Minibinder variants against a Leptospira DUF3168 domain-containing protein

The binder covers a patch on a Leptospira DUF3168 domain-containing protein made of a helix and a neighbouring strand, where leucine and isoleucine side chains lie among acidic ones. All structures and outcomes here are computed predictions, and none has been checked by experiment.

Target sequence: MKFEDIESVINKMILEVLKPEPPIPMILADQIVSSPVYPYGTYKVLELTQDSSKNASKWIQRIDSESFKEISRRNQKTIISISFLHDSSIATCWDFCERAMDWFDSLEGLIECEKFGVTPDVVSVSVQDKTVLTDAGVYDYKAGFDLLFKSRKYSEKQGESTASAPTVEFQEEA

Starting binder, a three-helix design of 67 residues: SSAPEMEREAQELIRLMRRRHPELSSILDAFARRTEAAVARVPDPRARAAVKLQLYKSGKEYLEANQ

Structure prediction before any mutation:
Amino acid sequence: MKFEDIESVINKMILEVLKPEPPIPMILADQIVSSPVYPYGTYKVLELTQDSSKNASKWIQRIDSESFKEISRRNQKTIISISFLHDSSIATCWDFCERAMDWFDSLEGLIECEKFGVTPDVVSVSVQDKTVLTDAGVYDYKAGFDLLFKSRKYSEKQGESTASAPTVEFQEEA
Amino acid sequence: SSAPEMEREAQELIRLMRRRHPELSSILDAFARRTEAAVARVPDPRARAAVKLQLYKSGKEYLEANQ
Repeated sequence: MKFEDIESVINKMILEVLKPEPPIPMILADQIVSSPVYPYGTYKVLELTQDSSKNASKWIQRIDSESFKEISRRNQKTIISISFLHDSSIATCWDFCERAMDWFDSLEGLIECEKFGVTPDVVSVSVQDKTVLTDAGVYDYKAGFDLLFKSRKYSEKQGESTASAPTVEFQEEA
Repeated sequence: SSAPEMEREAQELIRLMRRRHPELSSILDAFARRTEAAVARVPDPRARAAVKLQLYKSGKEYLEANQ
């Protein structure tokens, strides 16, 4: 899964979940930049895992009479932490989390994420309160949830050219 | 409406969506499985059926708006 796909899914989510209200900024967490004006959201990639090559589906595709390529497919899982921040209302942060979680579980969310090659799965059972008291004695209201993105990675390996490759079964594995 | 009536209506809706949109069969199967898992956490059977029906109705509305 490319980081661009994660960004695209997050951008699509925020455009939809706050309607009829306007969308809010969604930024990558832990950046050395000024924070947006409240309210805003953050996302963070916590983990990326990939199936071993032993679990990959593989098949041969002939390119021409003297060449072929091996195509492999691996499953990938990416854990995303989504949070919303507000300067005065934890209830607003909570509401945004619930609307986002509902969207990712909805038919719309599943269809829209599939356009970017992503199958979302809301991992958190509930919204997590992440509010902190700052050094200035002001609450930084924050709430969030964890999300799993499932995707498939295709890779190609050019085969060596022969006048006639051995007979290869085009048996598609699932 | 009673819990059995709402359950029958919900099952009719998901069958209708599959029939009208065979190209979405795997996504609709995933949606149905997630809906069942989510509502299983609701202890009251009547509320469980009502939430399921509402979620399937919302899905149908999305599909109709995007035909």

Every residue numbered above 100 belongs to the target, and all the others named belong to the binder. On binder helix 2, I27 touches I111 and E114, L28 meets L107, and F31 lies against S106, L107 and L110. R34 contacts L110 and D121 and hydrogen-bonds to the P120 backbone. On helix 3, Y62 rests on E108 and I111 and hydrogen-bonds to E112, while L63 touches L107. Each round mutates the current lead, the best design so far, and is compared with it.

Round 1 makes A10V in helix 1, where the alanine has no lasting contact with the target. The variant is superior by the score and becomes the current lead. Valine does not engage the target either, so the contacts leave the gain unexplained.

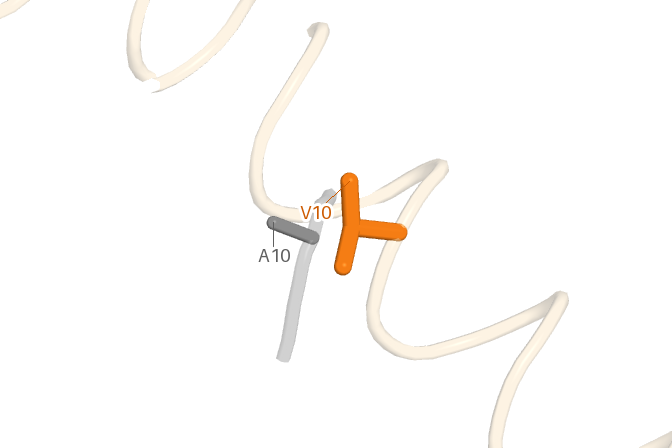
A10V, with no target residue near enough to draw; close-ups show the old side chain in gray, the new one in orange and target residues in blue. Only one of the repeated predictions is pictured each time, with dashes for its possible hydrogen bonds; some don't hold up in repeat predictions, and the text doesn't count them.

Round 2 tries R34M, replacing the helix 2 arginine that leans on L110 and bonds to the P120 backbone. By the score it is far inferior, and R34 stays. The binder can no longer be placed reliably on the target. Methionine is long but cannot donate a side-chain hydrogen bond, so a polar anchor is probably lost.

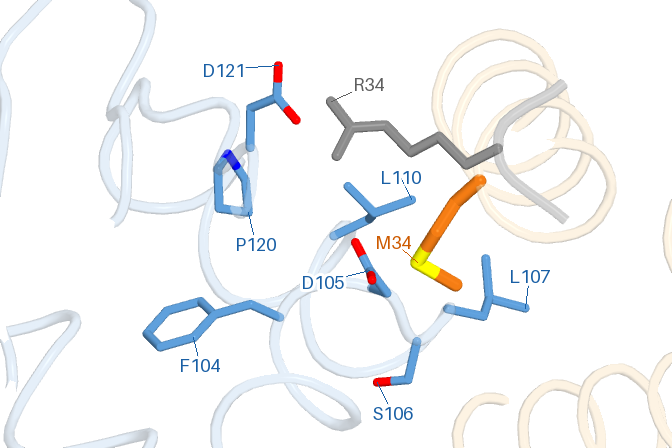
R34M laid onto the earlier design's pose, near target D105, L110, P120 and D121.

Round 3 combines V39A+V51L, in helices 2 and 3, at positions without steady target contacts. The pair is superior by the score and is carried forward. Neither new residue holds a contact with the target. The binder's own helices may fit together better, but the two effects cannot be separated.

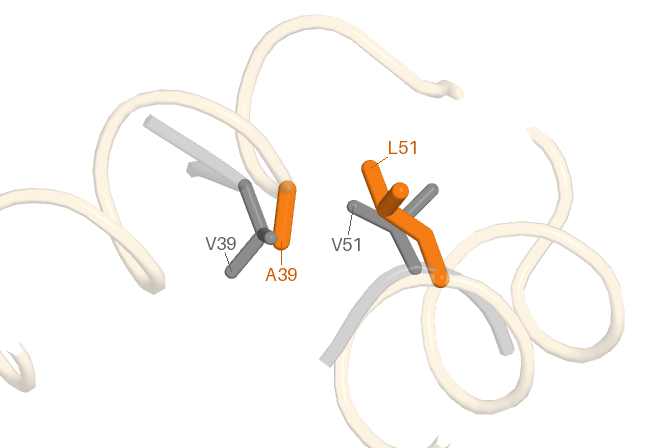
V39A+V51L, with no target residue close enough to appear.

Round 4 introduces F31R where the helix 2 ring covers S106, L107 and L110. It proves far inferior by the score and is dropped. No dependable binding pose emerges, plausibly because a charged group is costly to bury against two leucines that suit a nonpolar ring.

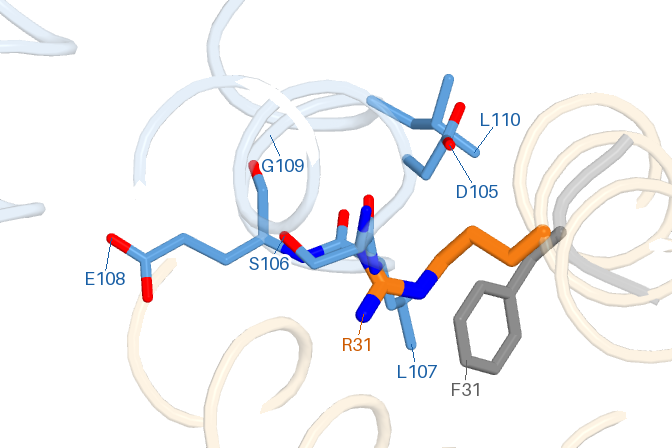
F31R overlaid on the earlier pose, beside target S106, L107 and L110.

Round 5 swaps two helix 2 residues with F31R+R34F. In the current lead, F31 sits on S106, L107 and L110, and R34 has a salt bridge to D105 alongside its L110 and P120 contacts. The swap is far inferior by the score and is not kept. Its placement is uncertain although the composition is unchanged, which suggests that the position of ring and charge matters.

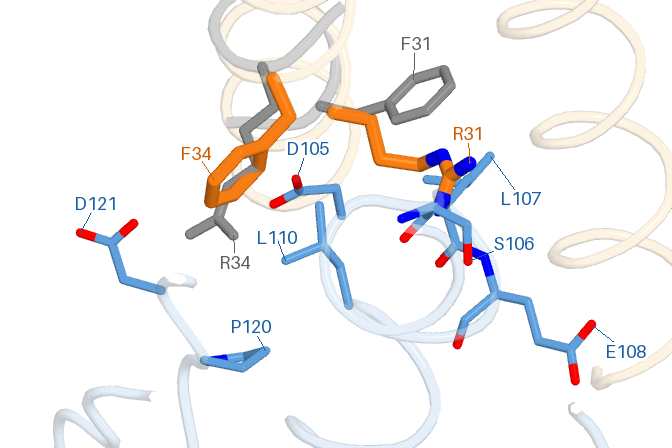
F31R+R34F laid onto the earlier pose, with target D105, L107, L110 and P120.

Round 6 tests F31S+T35V, changing the ring on the target's leucines and a helix 2 threonine with no regular target partner. The score rates it far inferior, leaving the lead unchanged. The complex has no trustworthy geometry. Small, polar serine probably leaves the leucines uncovered, though T35V may contribute.

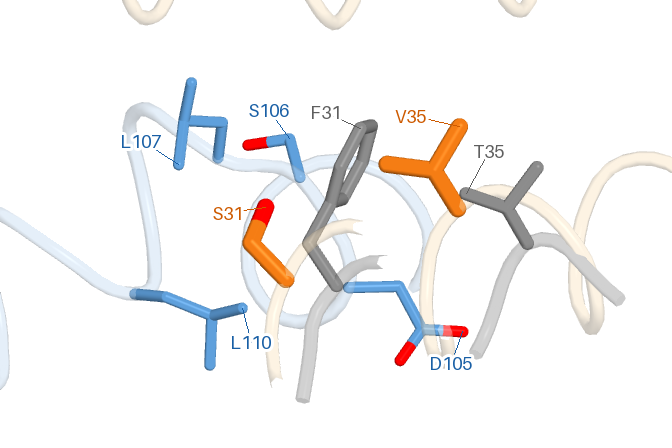
F31S+T35V with target D105, S106, L107 and L110.

Round 7 makes F31L+L63I, altering residues on helices 2 and 3 that both touch L107. This variant is far inferior by the score and is set aside. No clear pose is found even though both replacements are hydrophobic. Shape therefore seems to matter around L107, but either mutation could be responsible.

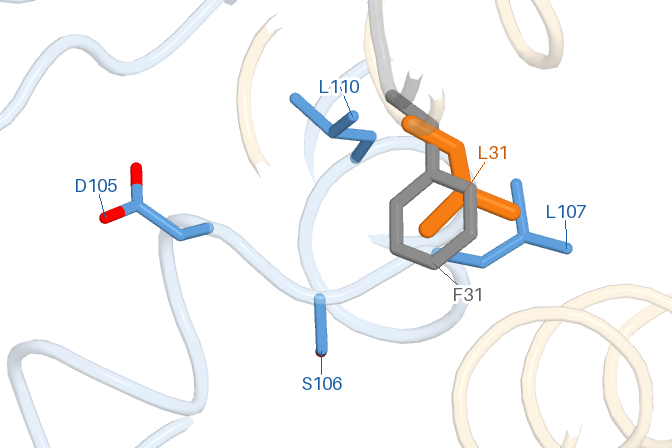
F31L overlaid on the earlier pose, next to target S106, L107 and L110.

Round 8 brings Y62W+Q67L. The helix 3 tyrosine lies against E108, I111 and E112 and hydrogen-bonds to E112, while the terminal glutamine has no stable contact. The result is inferior by the score, so neither mutation is retained. W62 still touches E108 and I111, but bonds to E108 and lets go of E112. Tyrosine's hydroxyl may be the better-placed donor, although Q67L clouds the comparison.

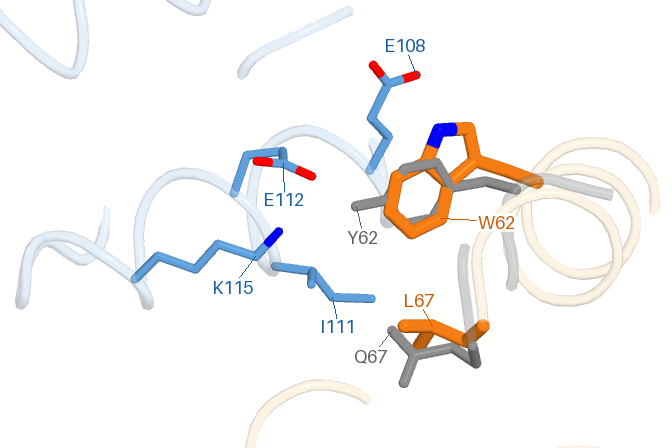
Y62W+Q67L with target E108, I111, E112 and K115.

Round 9 applies R34L to the arginine that engages D105, L110 and P120. It is far inferior by the score, and arginine remains. Leucine touches L110 and D121 but makes neither the salt bridge nor the backbone hydrogen bond, and Y62 loses its packing against E112. As with methionine, nonpolar contact appears unable to replace the polar links.

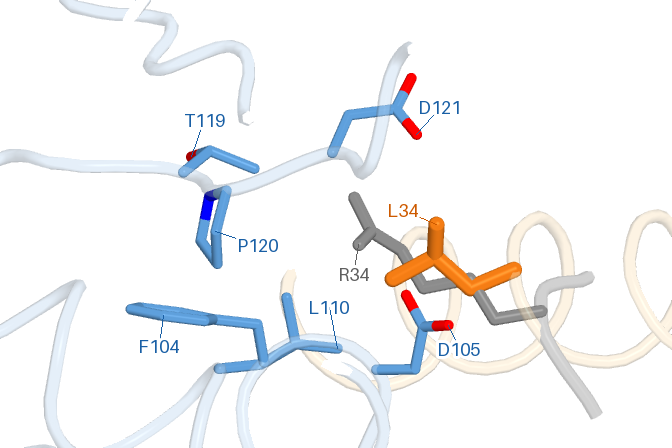
R34L among target D105, L110, P120 and D121.

Round 10 changes helix 3 with G59I+Y62K. The glycine only grazes L107, and the tyrosine spans E108, I111 and E112. By the score the pair is far inferior, and it is discarded. The binder has no convincing placement. Isoleucine may crowd a close approach to the target, or lysine may fail to replace the ring's flat surface despite the nearby glutamates.

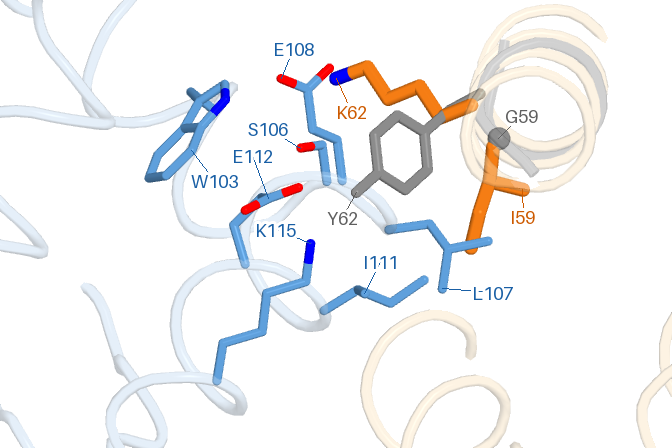
G59I+Y62K laid onto the earlier pose, facing target L107, E108, I111 and E112.

Round 11 tries M17I+L24S. M17 in helix 1 brushes L107, and L24 in a loop lightly touches I111. The variant comes out far inferior by the score, and the lead stands. No reliable pose is obtained, which such faint contacts hardly explain. One or both residues may support the binder's fold behind the interface.

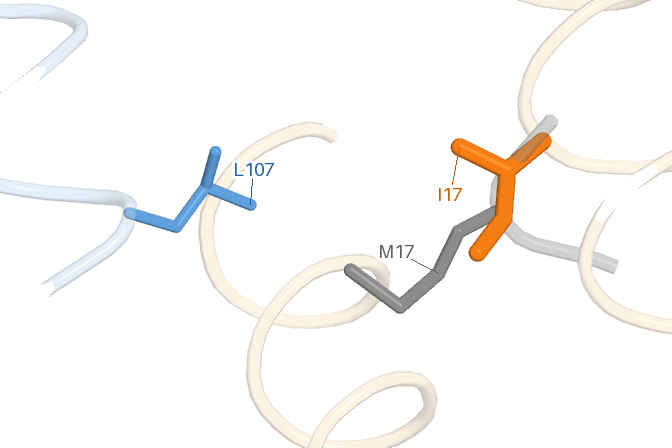
M17I beside target L107.

Round 12 makes F31K at the ring resting on S106, L107 and L110. It is far inferior by the score, so phenylalanine is kept. The binding geometry is again unresolved. Together with F31R, this suggests that a flexible, positively charged chain is a poor match for the leucine patch.

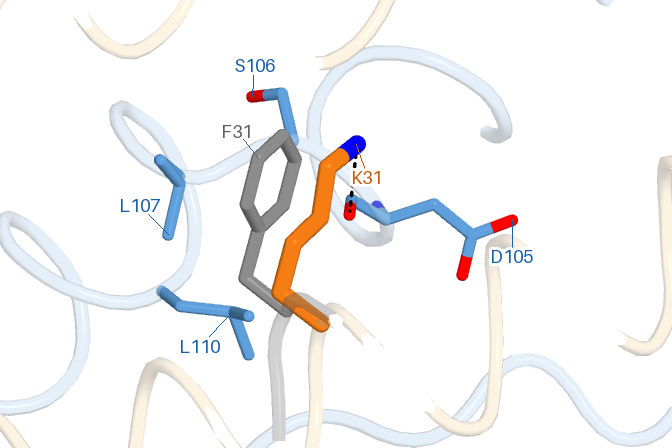
F31K with target D105, S106, L107 and L110.

Round 13 introduces L55R in helix 3, where the leucine has no persistent target contact. The variant is superior by the score and takes over as the current lead. R55 forms a salt bridge with D105 and a hydrogen bond to its backbone, and I27 gains contact with L110. Arginine's reach and charge probably let this position join the interface.

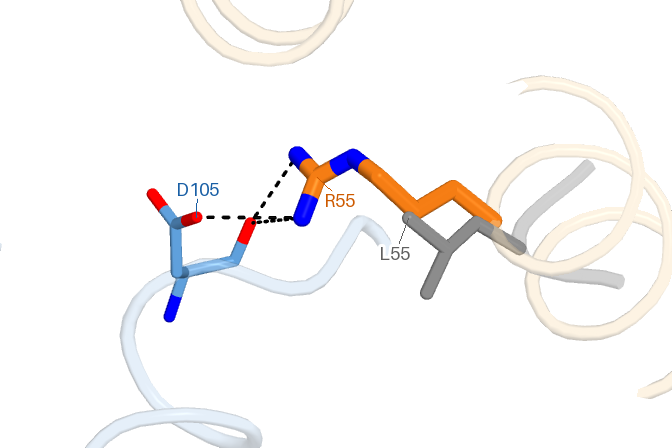
L55R and target D105.

Round 14 tests L63W at the helix 3 leucine that meets L107. The score marks it far inferior, and leucine stays. Tryptophan reaches both L107 and I111, but L28 loses its contact with L107. The bulky ring may disturb the fit of the residues sharing that target side chain.

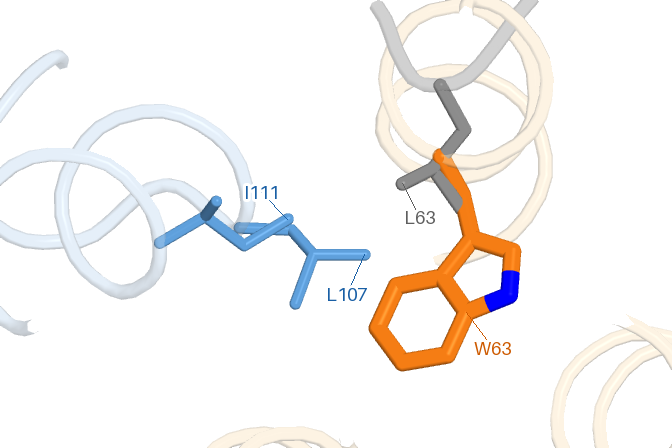
L63W against target L107 and I111.

Round 15 makes M17R at the helix 1 methionine that just skims L107. It is inferior by the score and is not adopted. Arginine makes fuller contact with L107, but likely at the cost of putting a charge in nonpolar surroundings.

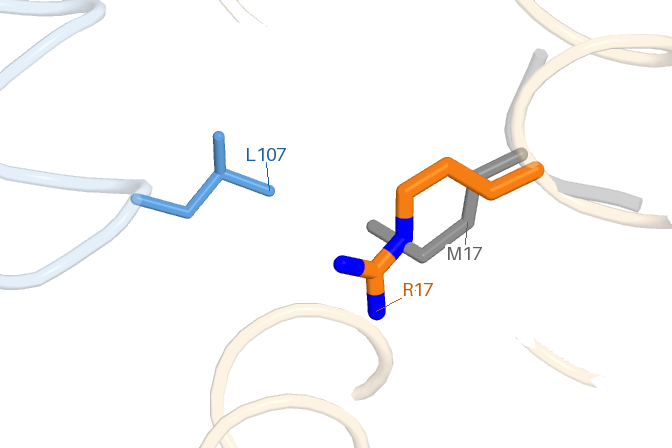
M17R next to target L107.

Round 16 combines R34Q+R55H. Both arginines form salt bridges with D105; R55 also bonds to its backbone, and R34 contacts L110 and P120. The pair is inferior by the score, so both arginines remain. Q34 hydrogen-bonds to the V122 backbone and H55 to D105, but the salt bridges are gone and Y62 no longer packs against E112. Hydrogen bonds alone seem to compensate only partly, though neither mutation is isolated.

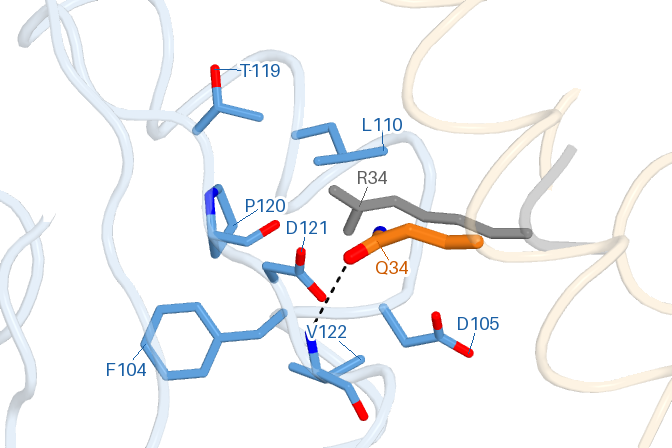
R34Q with target D105, L110, P120, D121 and V122.

The best design overall is the lead from round 13, A10V+V39A+V51L+L55R. It is far superior to the start by the score, and its interface is predicted with confidence.

Its sequence: SSAPEMEREVQELIRLMRRRHPELSSILDAFARRTEAAAARVPDPRARAALKLQRYKSGKEYLEANQ

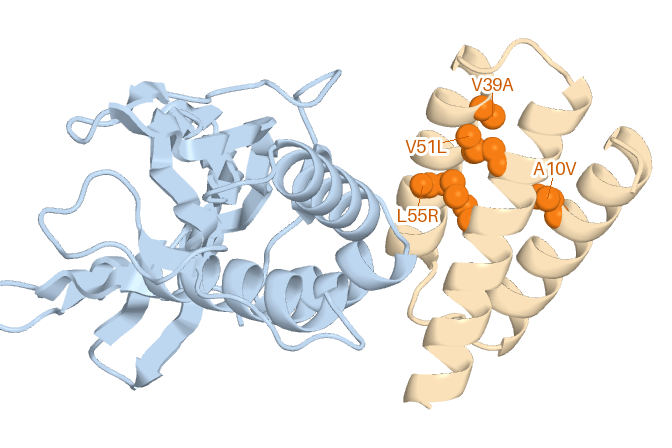
The whole final complex, with the target in pale blue, the binder in pale orange and side chains that differ from the start as orange spheres.

Against this target, the predictions favor a closely fitted nonpolar centre over L107, L110 and I111, supplied by binder I27, L28, F31 and L63. Phenylalanine is preferred at 31 and leucine at 63, while 27 and 28 are not varied. Around that centre they favor arginine at 34 for D105 and the P120 backbone, arginine at 55 for D105, and, on evidence from paired mutations only, tyrosine at 62 for E108, I111 and E112. Away from the interface, they favor V10 and the A39 and L51 pair.

The predictions argue against positive charge at 31 or 17, a purely nonpolar side chain at 34 and a bulky ring at 63. G59 and L24 are best changed cautiously, since the paired mutations that include them fare very poorly.